# A nanobody against bacterial acylphosphatase

The starting design was a 115-residue nanobody (VHH) directed at a bacterial acylphosphatase. All structures and binding effects described here came from computed models of the complex, not from measurements. Residues are numbered sequentially along each chain, rather than by an antibody scheme.

Target: MADREAHVIVSGRVQGVWFRASTKEAADRVGARGWVRNLPDGRVEALIQGSEEQVRAVIDFMKVGPPGARVEDIQVVWKEPDQVYDSFSITYA

Starting nanobody: EVQLVESGGGLVQTGDSLRLSCAASGSLSSDYVAAWFRQAPGKQRELVARVDSEGTAYYADFAKVRFTISRDTAKQTVYLQMSSLRPEDTAVYYCAVAEGAFLYWGQGTQVTVSS

This is the structural model for those sequences.
């Protein structure tokens, strides 16, 4: 099964609303790997690895967002993995 | 366990309007986010609109003018009012609900817009 990787940035009311924690939980549930972090400018950034199905499942969650969030824009760039992650972690910029 | 059932799809002509409904069975907290996605033949599933628990809506660019998402929290029902339909709106429309980190999906309802 070939790994896929997506770099995702979401904008809107996405910090301080449990976005990172909810994204990690969604990723863990489907077995996706990578990381999610807050950016200093108020956006949330993620790198998601897994099968195409796993990666798309996490992206679909991020498009909707947890109840307290207001996602106003989402940017997705697919690319080739150059590093393999063993888990999905919340990181810091 | 929450189950989502879409209805209101069908075959319509260009320029017509359609209202999709999505009813949730089972107990949802009042603090959920509802959304509509669509998947056209040969394409990836894409977000159409979402609405949060406060009633604030977000729309994809193609939907901003022609579609309206709304919800009835008491009935646990989500709606998508579609107007000025075009052949490119032909797709299976899926209801989705996010409660916490879990995203529930409906089975989908077919919308077909003929020229």
């Amino acid at each position: 099964m070939a790994d896929r990787e997506a770099h995702v940035i979401v904008s809107g009311r996405v910090q301080g609303v449990w976005f990172r924690a909810s994204t990690k939980e969604a990723a863990d549930r489907v077995g996706a790997r990578g990381w999610v972090r807050n950016l200093p400018d108020g956006r949330v950034e993620a790198l998601i690895q897994g099968s195409e199905e796993q990666v798309r499942a996490v992206i679909d969650f991020m498009k909707v967002g947890p109840p307290g969030a207001r996602v106003e824009d989402i940017q997705v760039v697919w690319k080739e993995p150059d590093q393999v992650y063993d888990s999905f972690s919340i990181t810091y910029a | 366990e929450v189950q989502l059932v879409e209805s209101g799809g069908g075959l319509v002509q260009t320029g017509d309007s359609l209202r999709l409904s999505c009813a949730a069975s089972g107990s949802l907290s009042s603090d959920y986010v509802a959304a509509w996605f669509r998947q056209a033949p040969g394409k990836q599933r894409e977000l159409v609109a979402r609405v949060d628990s406060e009633g604030t809506a977000y729309y994809a660019d193609f939907a901003k003018v022609r579609f309206t998402i709304s919800r009835d929290t008491a009935k646990q029902t989500v709606y998508l009012q579609m107007s000025s339909l075009r052949p490119e709106d032909t797709a299976v429309y899926y209801c989705a609900v996010a409660e916490g980190a879990f995203l529930y999906w409906g089975q989908g309802t077919q919308v077909t817009v003929s020229s």

The nanobody lay across two target helices and the loop following the second. Its CDR3 met the first helix, with A101 against target S22 and E25, and F102 against target R29. Binder F37, L47, A98, L103 and W105 covered the second helix around target D60, K63 and V64. Nearby, binder Q44 hydrogen-bonded to target R56, and binder R45 formed a salt bridge with target D60.

CDR1 rested on target V64 and P67. In CDR2, R50 and Y58 hydrogen-bonded to the target backbone, while D52, E54 and T56 gathered around target R70.

Each variant was made from, and compared with, the best design so far, called the reference. Mutations always refer to the binder.

## 1. A35H+E54W

A35H replaced a CDR1 alanine that grazed target V64, and E54W removed a CDR2 salt bridge to target R70. The variant ranked far worse. No reliable complex emerged, so its contacts could not be read. Crowding by histidine, the added bulk of tryptophan or the lost charge pair could each have contributed.

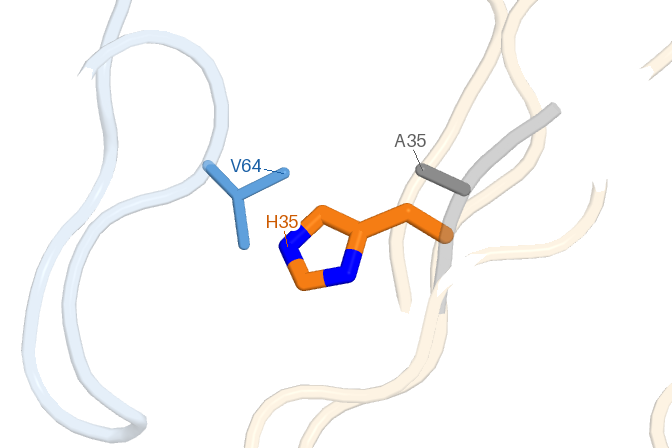
A35H beside target V64, with the old side chain in gray, the new one in orange and the target in blue. In every panel, a dashed line is a polar contact in that particular model; a bond that most other predictions lack is treated as absent in the text.

## 2. Y32I+S53G+G100L

Y32 in CDR1 and S53 in CDR2 had brushed target P67, while G100 in CDR3 lay lightly against target F61, P66 and P67. Predicted affinity was essentially unchanged, and the reference stayed. I32 and L100 made only glancing contacts, and G53 made no lasting one. These positions seemed peripheral, although opposing effects might have cancelled.

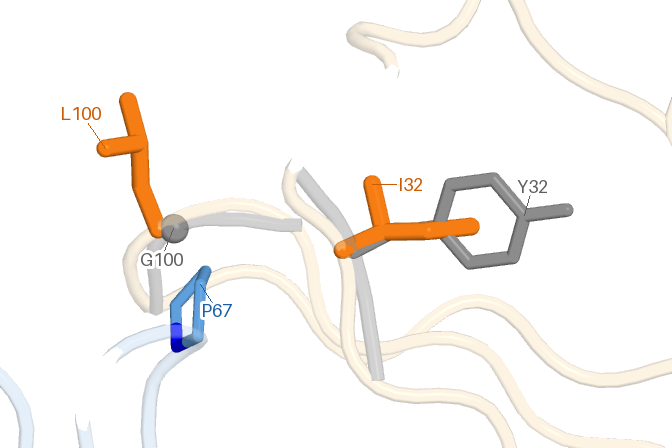
G100L and Y32I with target P67.

## 3. D52S+T56I+Y58S

All three mutations fell in CDR2. D52 had formed a salt bridge with target R70, T56 had hydrogen-bonded to that arginine, and Y58 had lain against target E72 and bonded to its backbone.

The variant was predicted to bind better and became the reference. Yet S52, I56 and S58 only skimmed target P67, R70 and V71, respectively, so the contacts did not explain the gain. Exposed polar pairs compete with water, and these may have been worth less than they appeared.

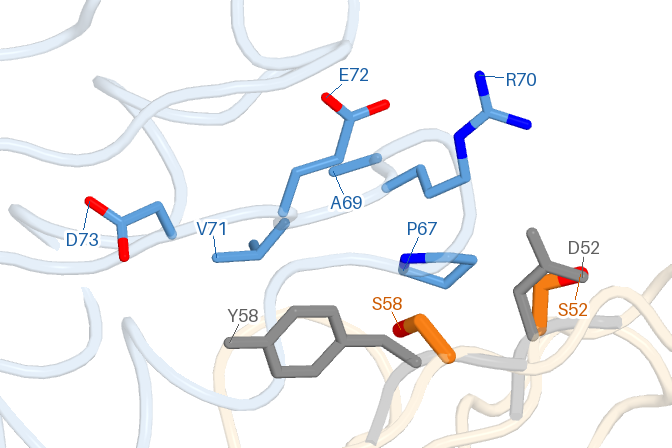
Y58S and D52S near target P67 and A69 through D73.

## 4. R50Y+S53V

In the reference, CDR2 residue R50 rested on target V64, and S53 grazed target P67. With tyrosine and valine in their places, predicted affinity decreased sharply, and the model found no dependable binding position. A rigid ring probably could not follow the path of the flexible arginine, though the branched valine may also have interfered.

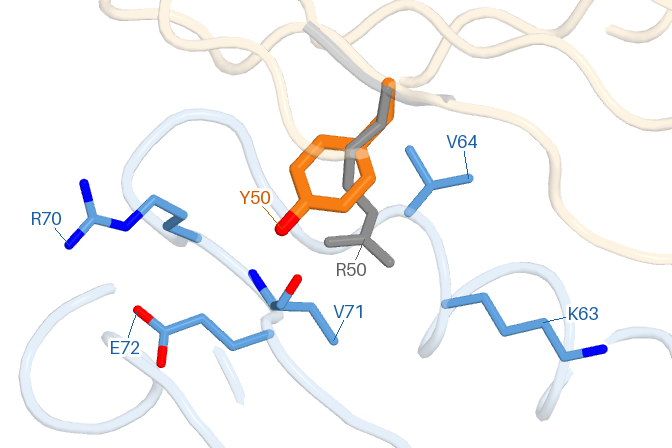
R50Y laid onto the earlier design's pose, near target K63, V64 and R70 through E72.

## 5. R50E+S52F

R50E reversed the charge of the side chain lying on target V64, while S52F put a ring where serine had brushed target P67. This pair ranked far worse and gave no trustworthy complex. Glutamate cannot donate hydrogen bonds to backbone carbonyls as arginine can, and phenylalanine may have crowded the loop.

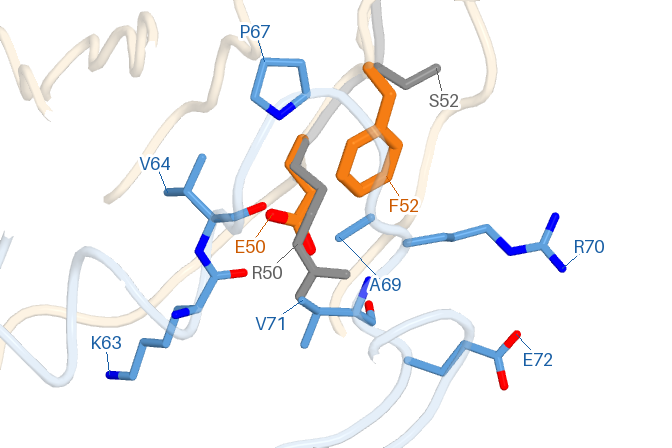
R50E and S52F laid onto the earlier design's pose, near target V64, P67 and R70.

## 6. D31Y+L103S

D31 in CDR1 had pressed against target P67, and L103 in CDR3 against target D60. The variant was predicted to bind much worse, with no settled placement on the target. Serine would strip nonpolar cover from the helix, a plausible cost, but this pair alone could not separate it from the effect of the tyrosine.

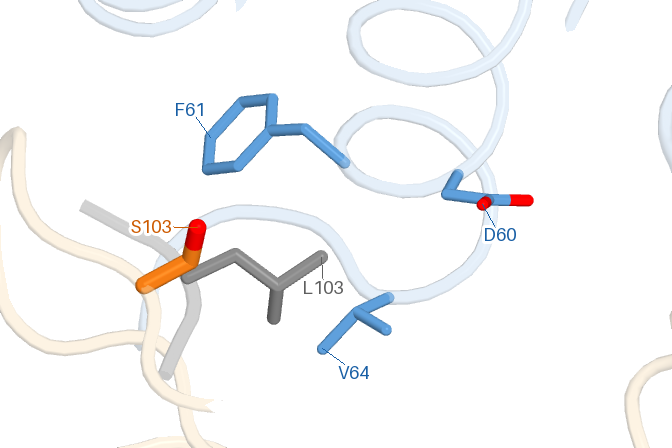
L103S laid onto the earlier design's pose, beside target D60, F61 and V64.

## 7. A34M+F102V

A34 in CDR1 had no persistent target contact, whereas F102 in CDR3 lay against target R29. Predicted affinity increased, and both mutations were carried forward.

V102 still met target R29, so that contact needed no aromatic ring. M34 stayed clear of the target and could have acted through the nanobody's own packing. Binder D61 also came near the like-charged target D73. The contacts offered no clear reason for the improvement.

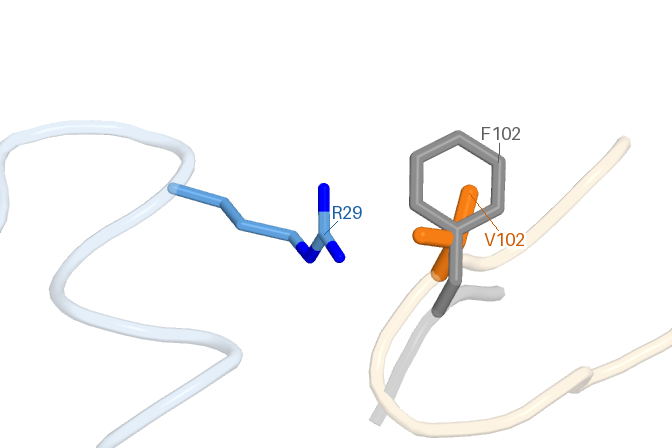
F102V against target R29.

## 8. D31Y+G55D

D31Y again replaced the aspartate on target P67, this time with G55D at a CDR2 position that had no regular target contact. The variant ranked better and became the reference.

Y31 only grazed target P67 and D55 made no lasting contact, but their surroundings shifted. Binder S52 gained a hydrogen bond to the backbone of target P67, binder E54 settled against that proline, and binder I56 against target G68. Binder D61 no longer lay close to target D73. The benefit thus appeared indirect, and the tolerance of Y31 pointed to L103S as the likelier problem in variant 6.

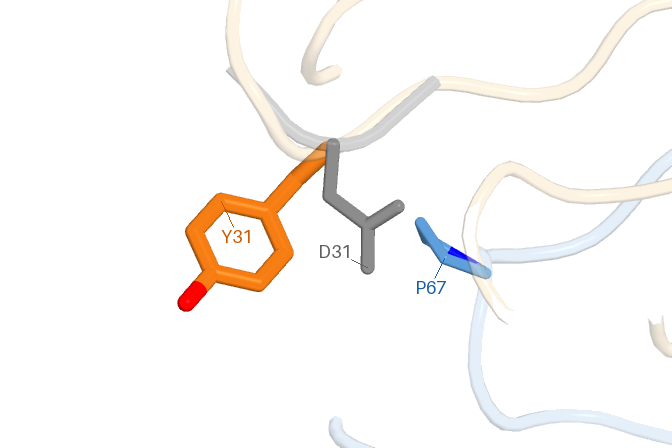
D31Y beside target P67.

## 9. S52G+I56Y

S52 now both touched target P67 and bonded to its backbone, while I56 covered target G68 and R70. Changing them to glycine and tyrosine decreased predicted affinity greatly.

G52 lost the hydrogen bond, Y56 reached toward target R13 and bonded there, and binder E54 left target P67. A new backbone bond from binder S53 to that proline apparently could not make up for the looser fit.

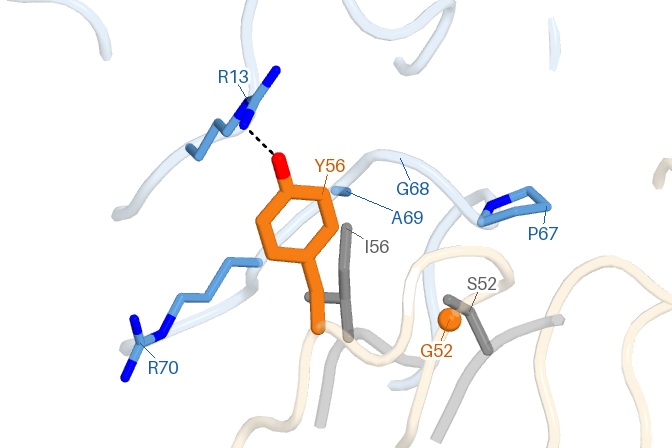
I56Y and S52G near target R13 and P67 through R70.

## 10. S52N+S53G

S52N enlarged the residue bonded to target P67, and S53G removed a side chain that skimmed the same proline. The variant ranked far worse.

N52 kept the hydrogen bond, but binder E54 and I56 lost their hold on target P67 and G68, respectively. Since S53G had been tolerated in variant 2, albeit on another background, asparagine was the likelier cause, perhaps by displacing its neighbors.

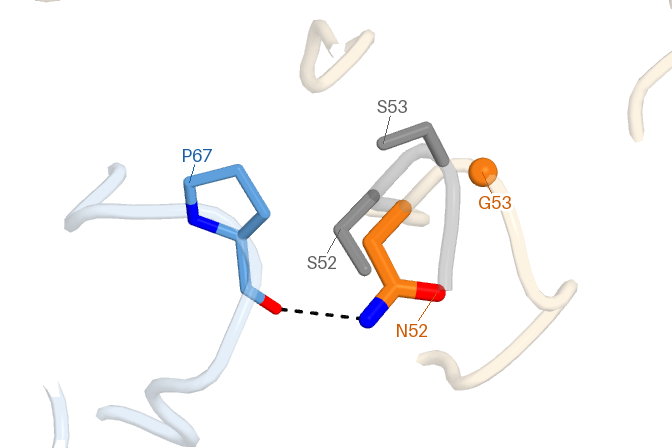
S52N and S53G beside target P67.

## 11. S52F+L103M

Phenylalanine replaced the serine bonded to target P67, and methionine replaced the leucine on target D60. Predicted binding was much worse, and no credible complex formed. Leucine to methionine is usually a mild change, so suspicion fell on F52, which was bulky, lacked a hydroxyl and had also appeared in variant 5.

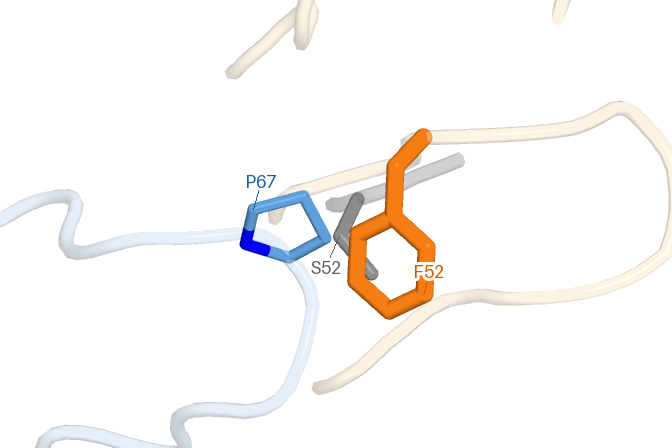
S52F beside target P67.

## 12. V33L+R50Y

V33 in CDR1 nestled against target V64, P66 and P67, and R50 in this reference hydrogen-bonded to the backbone of target V64, P66 and A69. Predicted affinity decreased steeply, leaving the binding position uncertain. Tyrosine could hardly reproduce arginine's spread of hydrogen bonds, and leucine may have been too long for the space beside the prolines.

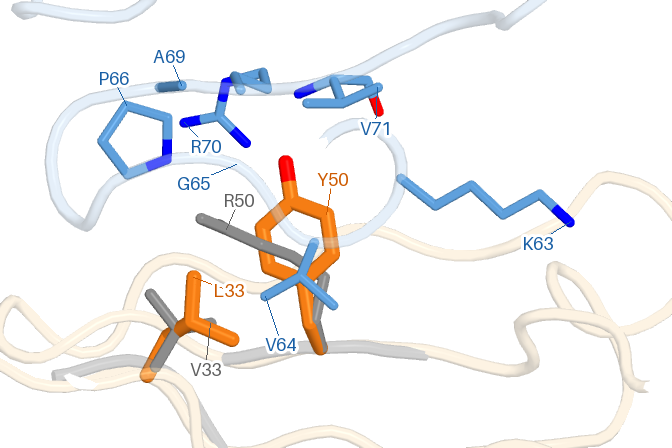
R50Y and V33L laid onto the earlier design's pose, near target V64, P66 and A69.

## 13. Y31R+V33A

Within CDR1, Y31R changed a residue that grazed target P67, and V33A shortened the one set against target V64, P66 and P67. The variant ranked worse.

R31 made only light contacts, and A33 retained just the one with target P67. Binder R50 lost its bonds to target P66 and A69 while gaining one to the backbone of target K63, and binder S52 lost its bond to target P67. Valine may have held the loop in register for these neighbors.

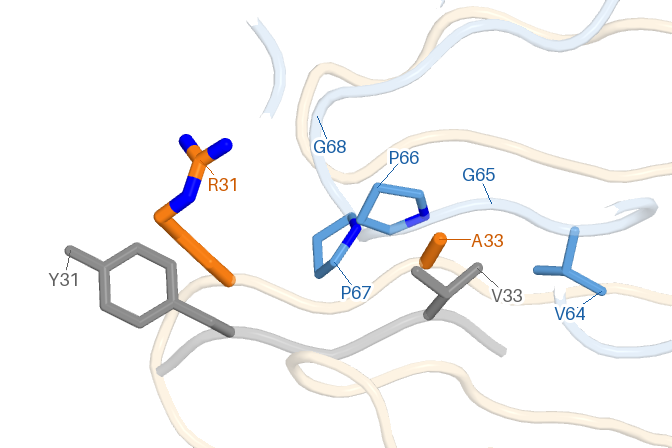
V33A and Y31R along target V64 through G68.

## 14. E54D+G100L

E54 had leaned on target P67, and G100 had just reached target F61. With aspartate and leucine there, the nanobody was predicted to bind worse.

The shorter D54 lost contact, L100 brushed target E25 and R29, and binder S58 lost its bond to the backbone of target V71. Binder A98 and A101 did gain contact with target F61. G100L had been tolerated in variant 2, which tentatively implicated the lost reach at position 54.

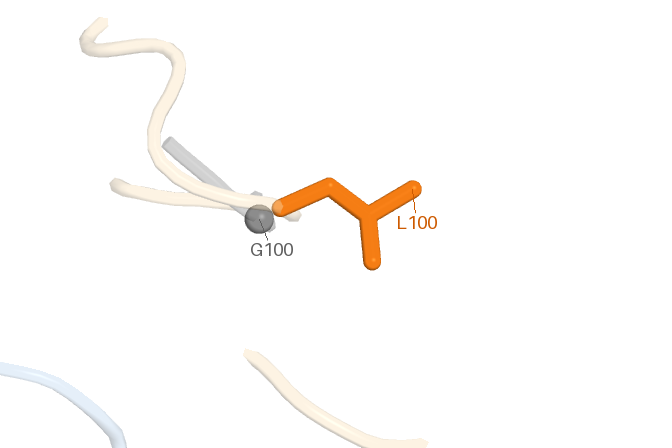
Close-up of G100L, with no target residue near enough to be drawn.

## 15. R50T+E54Q

R50T shortened the residue bonded to the backbone of target V64, P66 and A69, while E54Q neutralized the glutamate on target P67. The result ranked far worse.

T50 touched target V64 but made none of those bonds, and Q54 only skimmed target P67 and G68. Even framework Q44 parted from target R56, suggesting that R50 helped to position the whole nanobody.

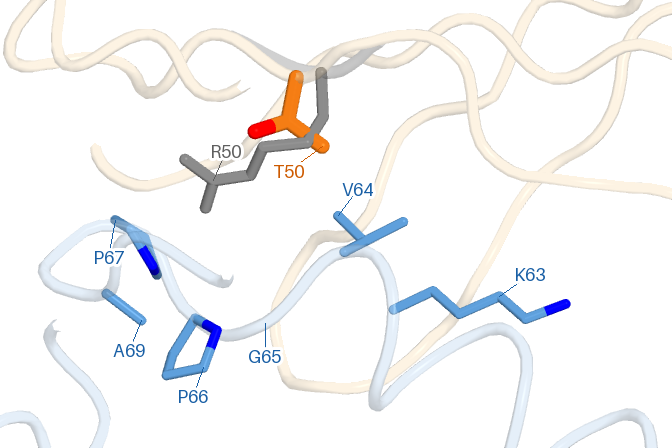
R50T beside target K63 through P67 and A69.

## 16. M34A+I56D+V102L

M34 had no regular target contact, I56 covered target G68 and R70, and V102 met target R29. The triple mutation brought a large decrease in predicted affinity.

A34 remained clear of the target, L102 kept its contact, and D56 formed a salt bridge with target R70. However, binder S52 left target P67, and binder R50 lost its bond to target P66. The new charge pair may have come at the expense of the fit along the loop, although reverting position 34 could also have mattered.

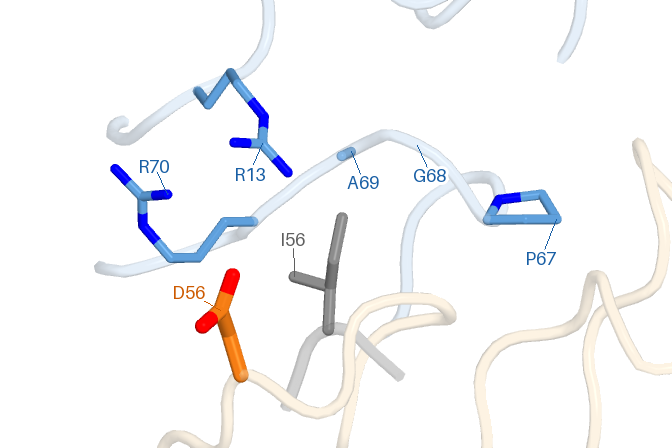
I56D near target R13 and P67 through R70.

## 17. S52L+S58L

These CDR2 serines had hydrogen-bonded to the target backbone, S52 at P67 and S58 at V71. The double leucine variant was predicted to bind far worse and yielded no reliable complex. Both hydroxyls were gone. Crowding seemed likelier at position 52, since position 58 had accommodated tyrosine in the starting design.

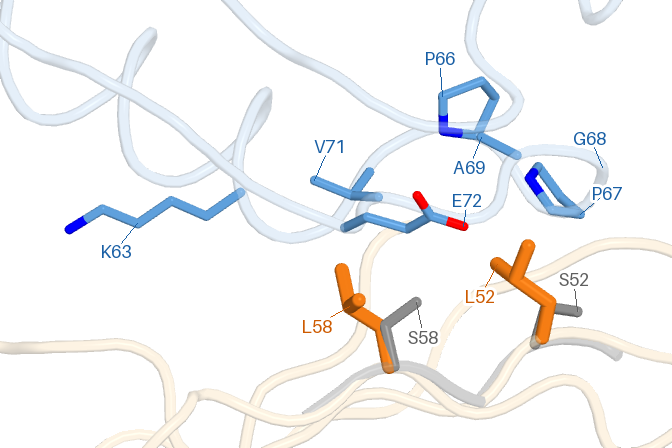
S58L and S52L laid onto the earlier design's pose, near target P67, V71 and E72.

## 18. I56N+V102Y

I56N put a polar amide in place of the side chain on target G68 and R70, and V102Y restored a ring opposite target R29. The variant ranked worse.

Y102 kept its contact, but N56 only brushed the loop and target R13. Binder E54 left target P67, and binder S58 lost its bond to target V71. Weaker packing at position 56 was a plausible cause, though the tyrosine could not be cleared.

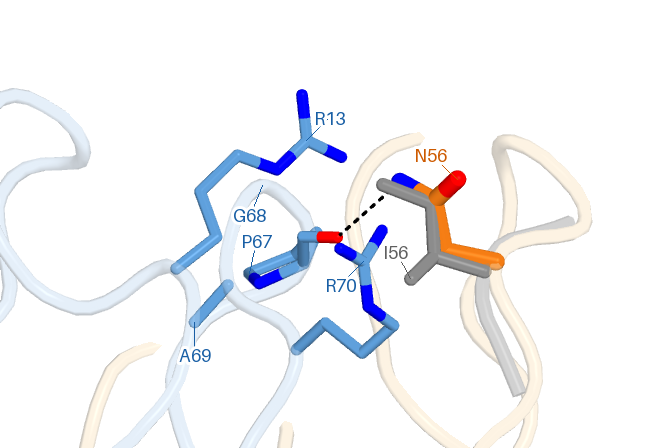
I56N near target R13 and P67 through R70.

## 19. V33L+S58F

V33L lengthened the side chain against target V64, P66 and P67, and S58F removed the hydroxyl bonded to target V71. Predicted affinity decreased markedly, and the complex could not be modelled with confidence. The recurrence of this outcome with L33 suggested a tight space at that position, but the lost serine bond may have contributed.

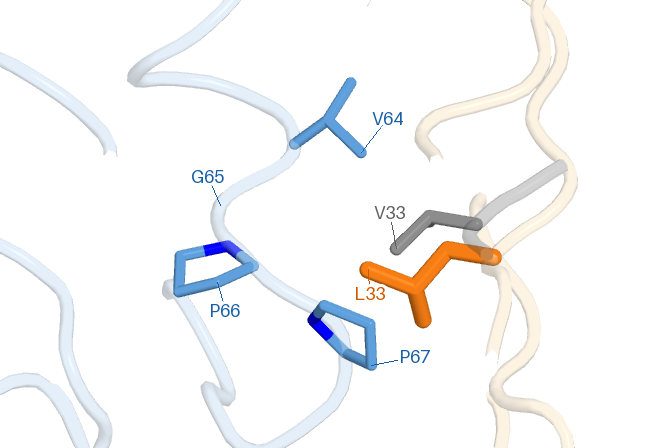
V33L beside target V64 through P67.

## The resulting design

Variant 8 was the best overall. It carried D31Y+A34M+D52S+G55D+T56I+Y58S+F102V, ranked far better than the starting design and had a confidently predicted interface.

Final nanobody: EVQLVESGGGLVQTGDSLRLSCAASGSLSSYYVMAWFRQAPGKQRELVARVSSEDIASYADFAKVRFTISRDTAKQTVYLQMSSLRPEDTAVYYCAVAEGAVLYWGQGTQVTVSS

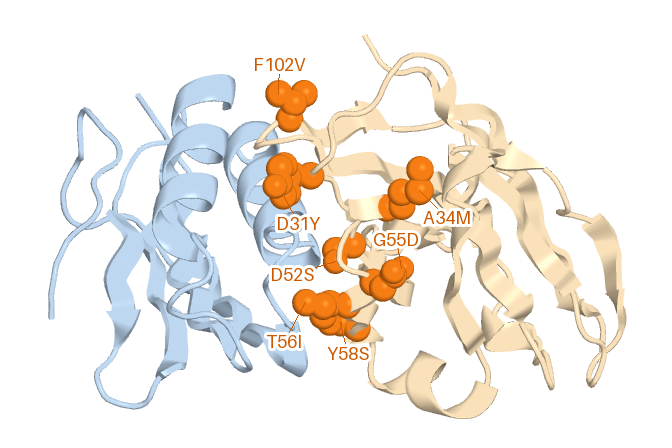
The final complex, with the target in pale blue, the binder in pale orange and the side chains that differ from the start as orange spheres.

## What this target asks of a binder

Because mutations came in groups, the preferences at individual positions remained inferences. The predictions chiefly favored a close fit to the target from V64 to V71, where proline rings offered nonpolar surface and the backbone offered hydrogen bonds. On the binder, this meant arginine at 50 to span the backbone, valine at 33 against the prolines, and small hydroxyl-bearing serines at 52 and 58. Glutamate at 54 and nonpolar isoleucine at 56 completed the fit.

Along the helices, the predictions favored keeping binder L103 on target D60, with a compact valine at 102 against target R29. Framework F37, Q44, R45, L47 and W105 supplied packing and polar contacts, but were never varied. Y31, M34 and D55 accompanied gains while making little or no direct contact.

The predictions argued against replacing R50, resizing V33, moving away from serine at 52, or putting polar or aromatic residues in place of I56. Salt bridges to target R70 were no guide to rank: the better designs did without them and instead followed the shape and backbone of the loop.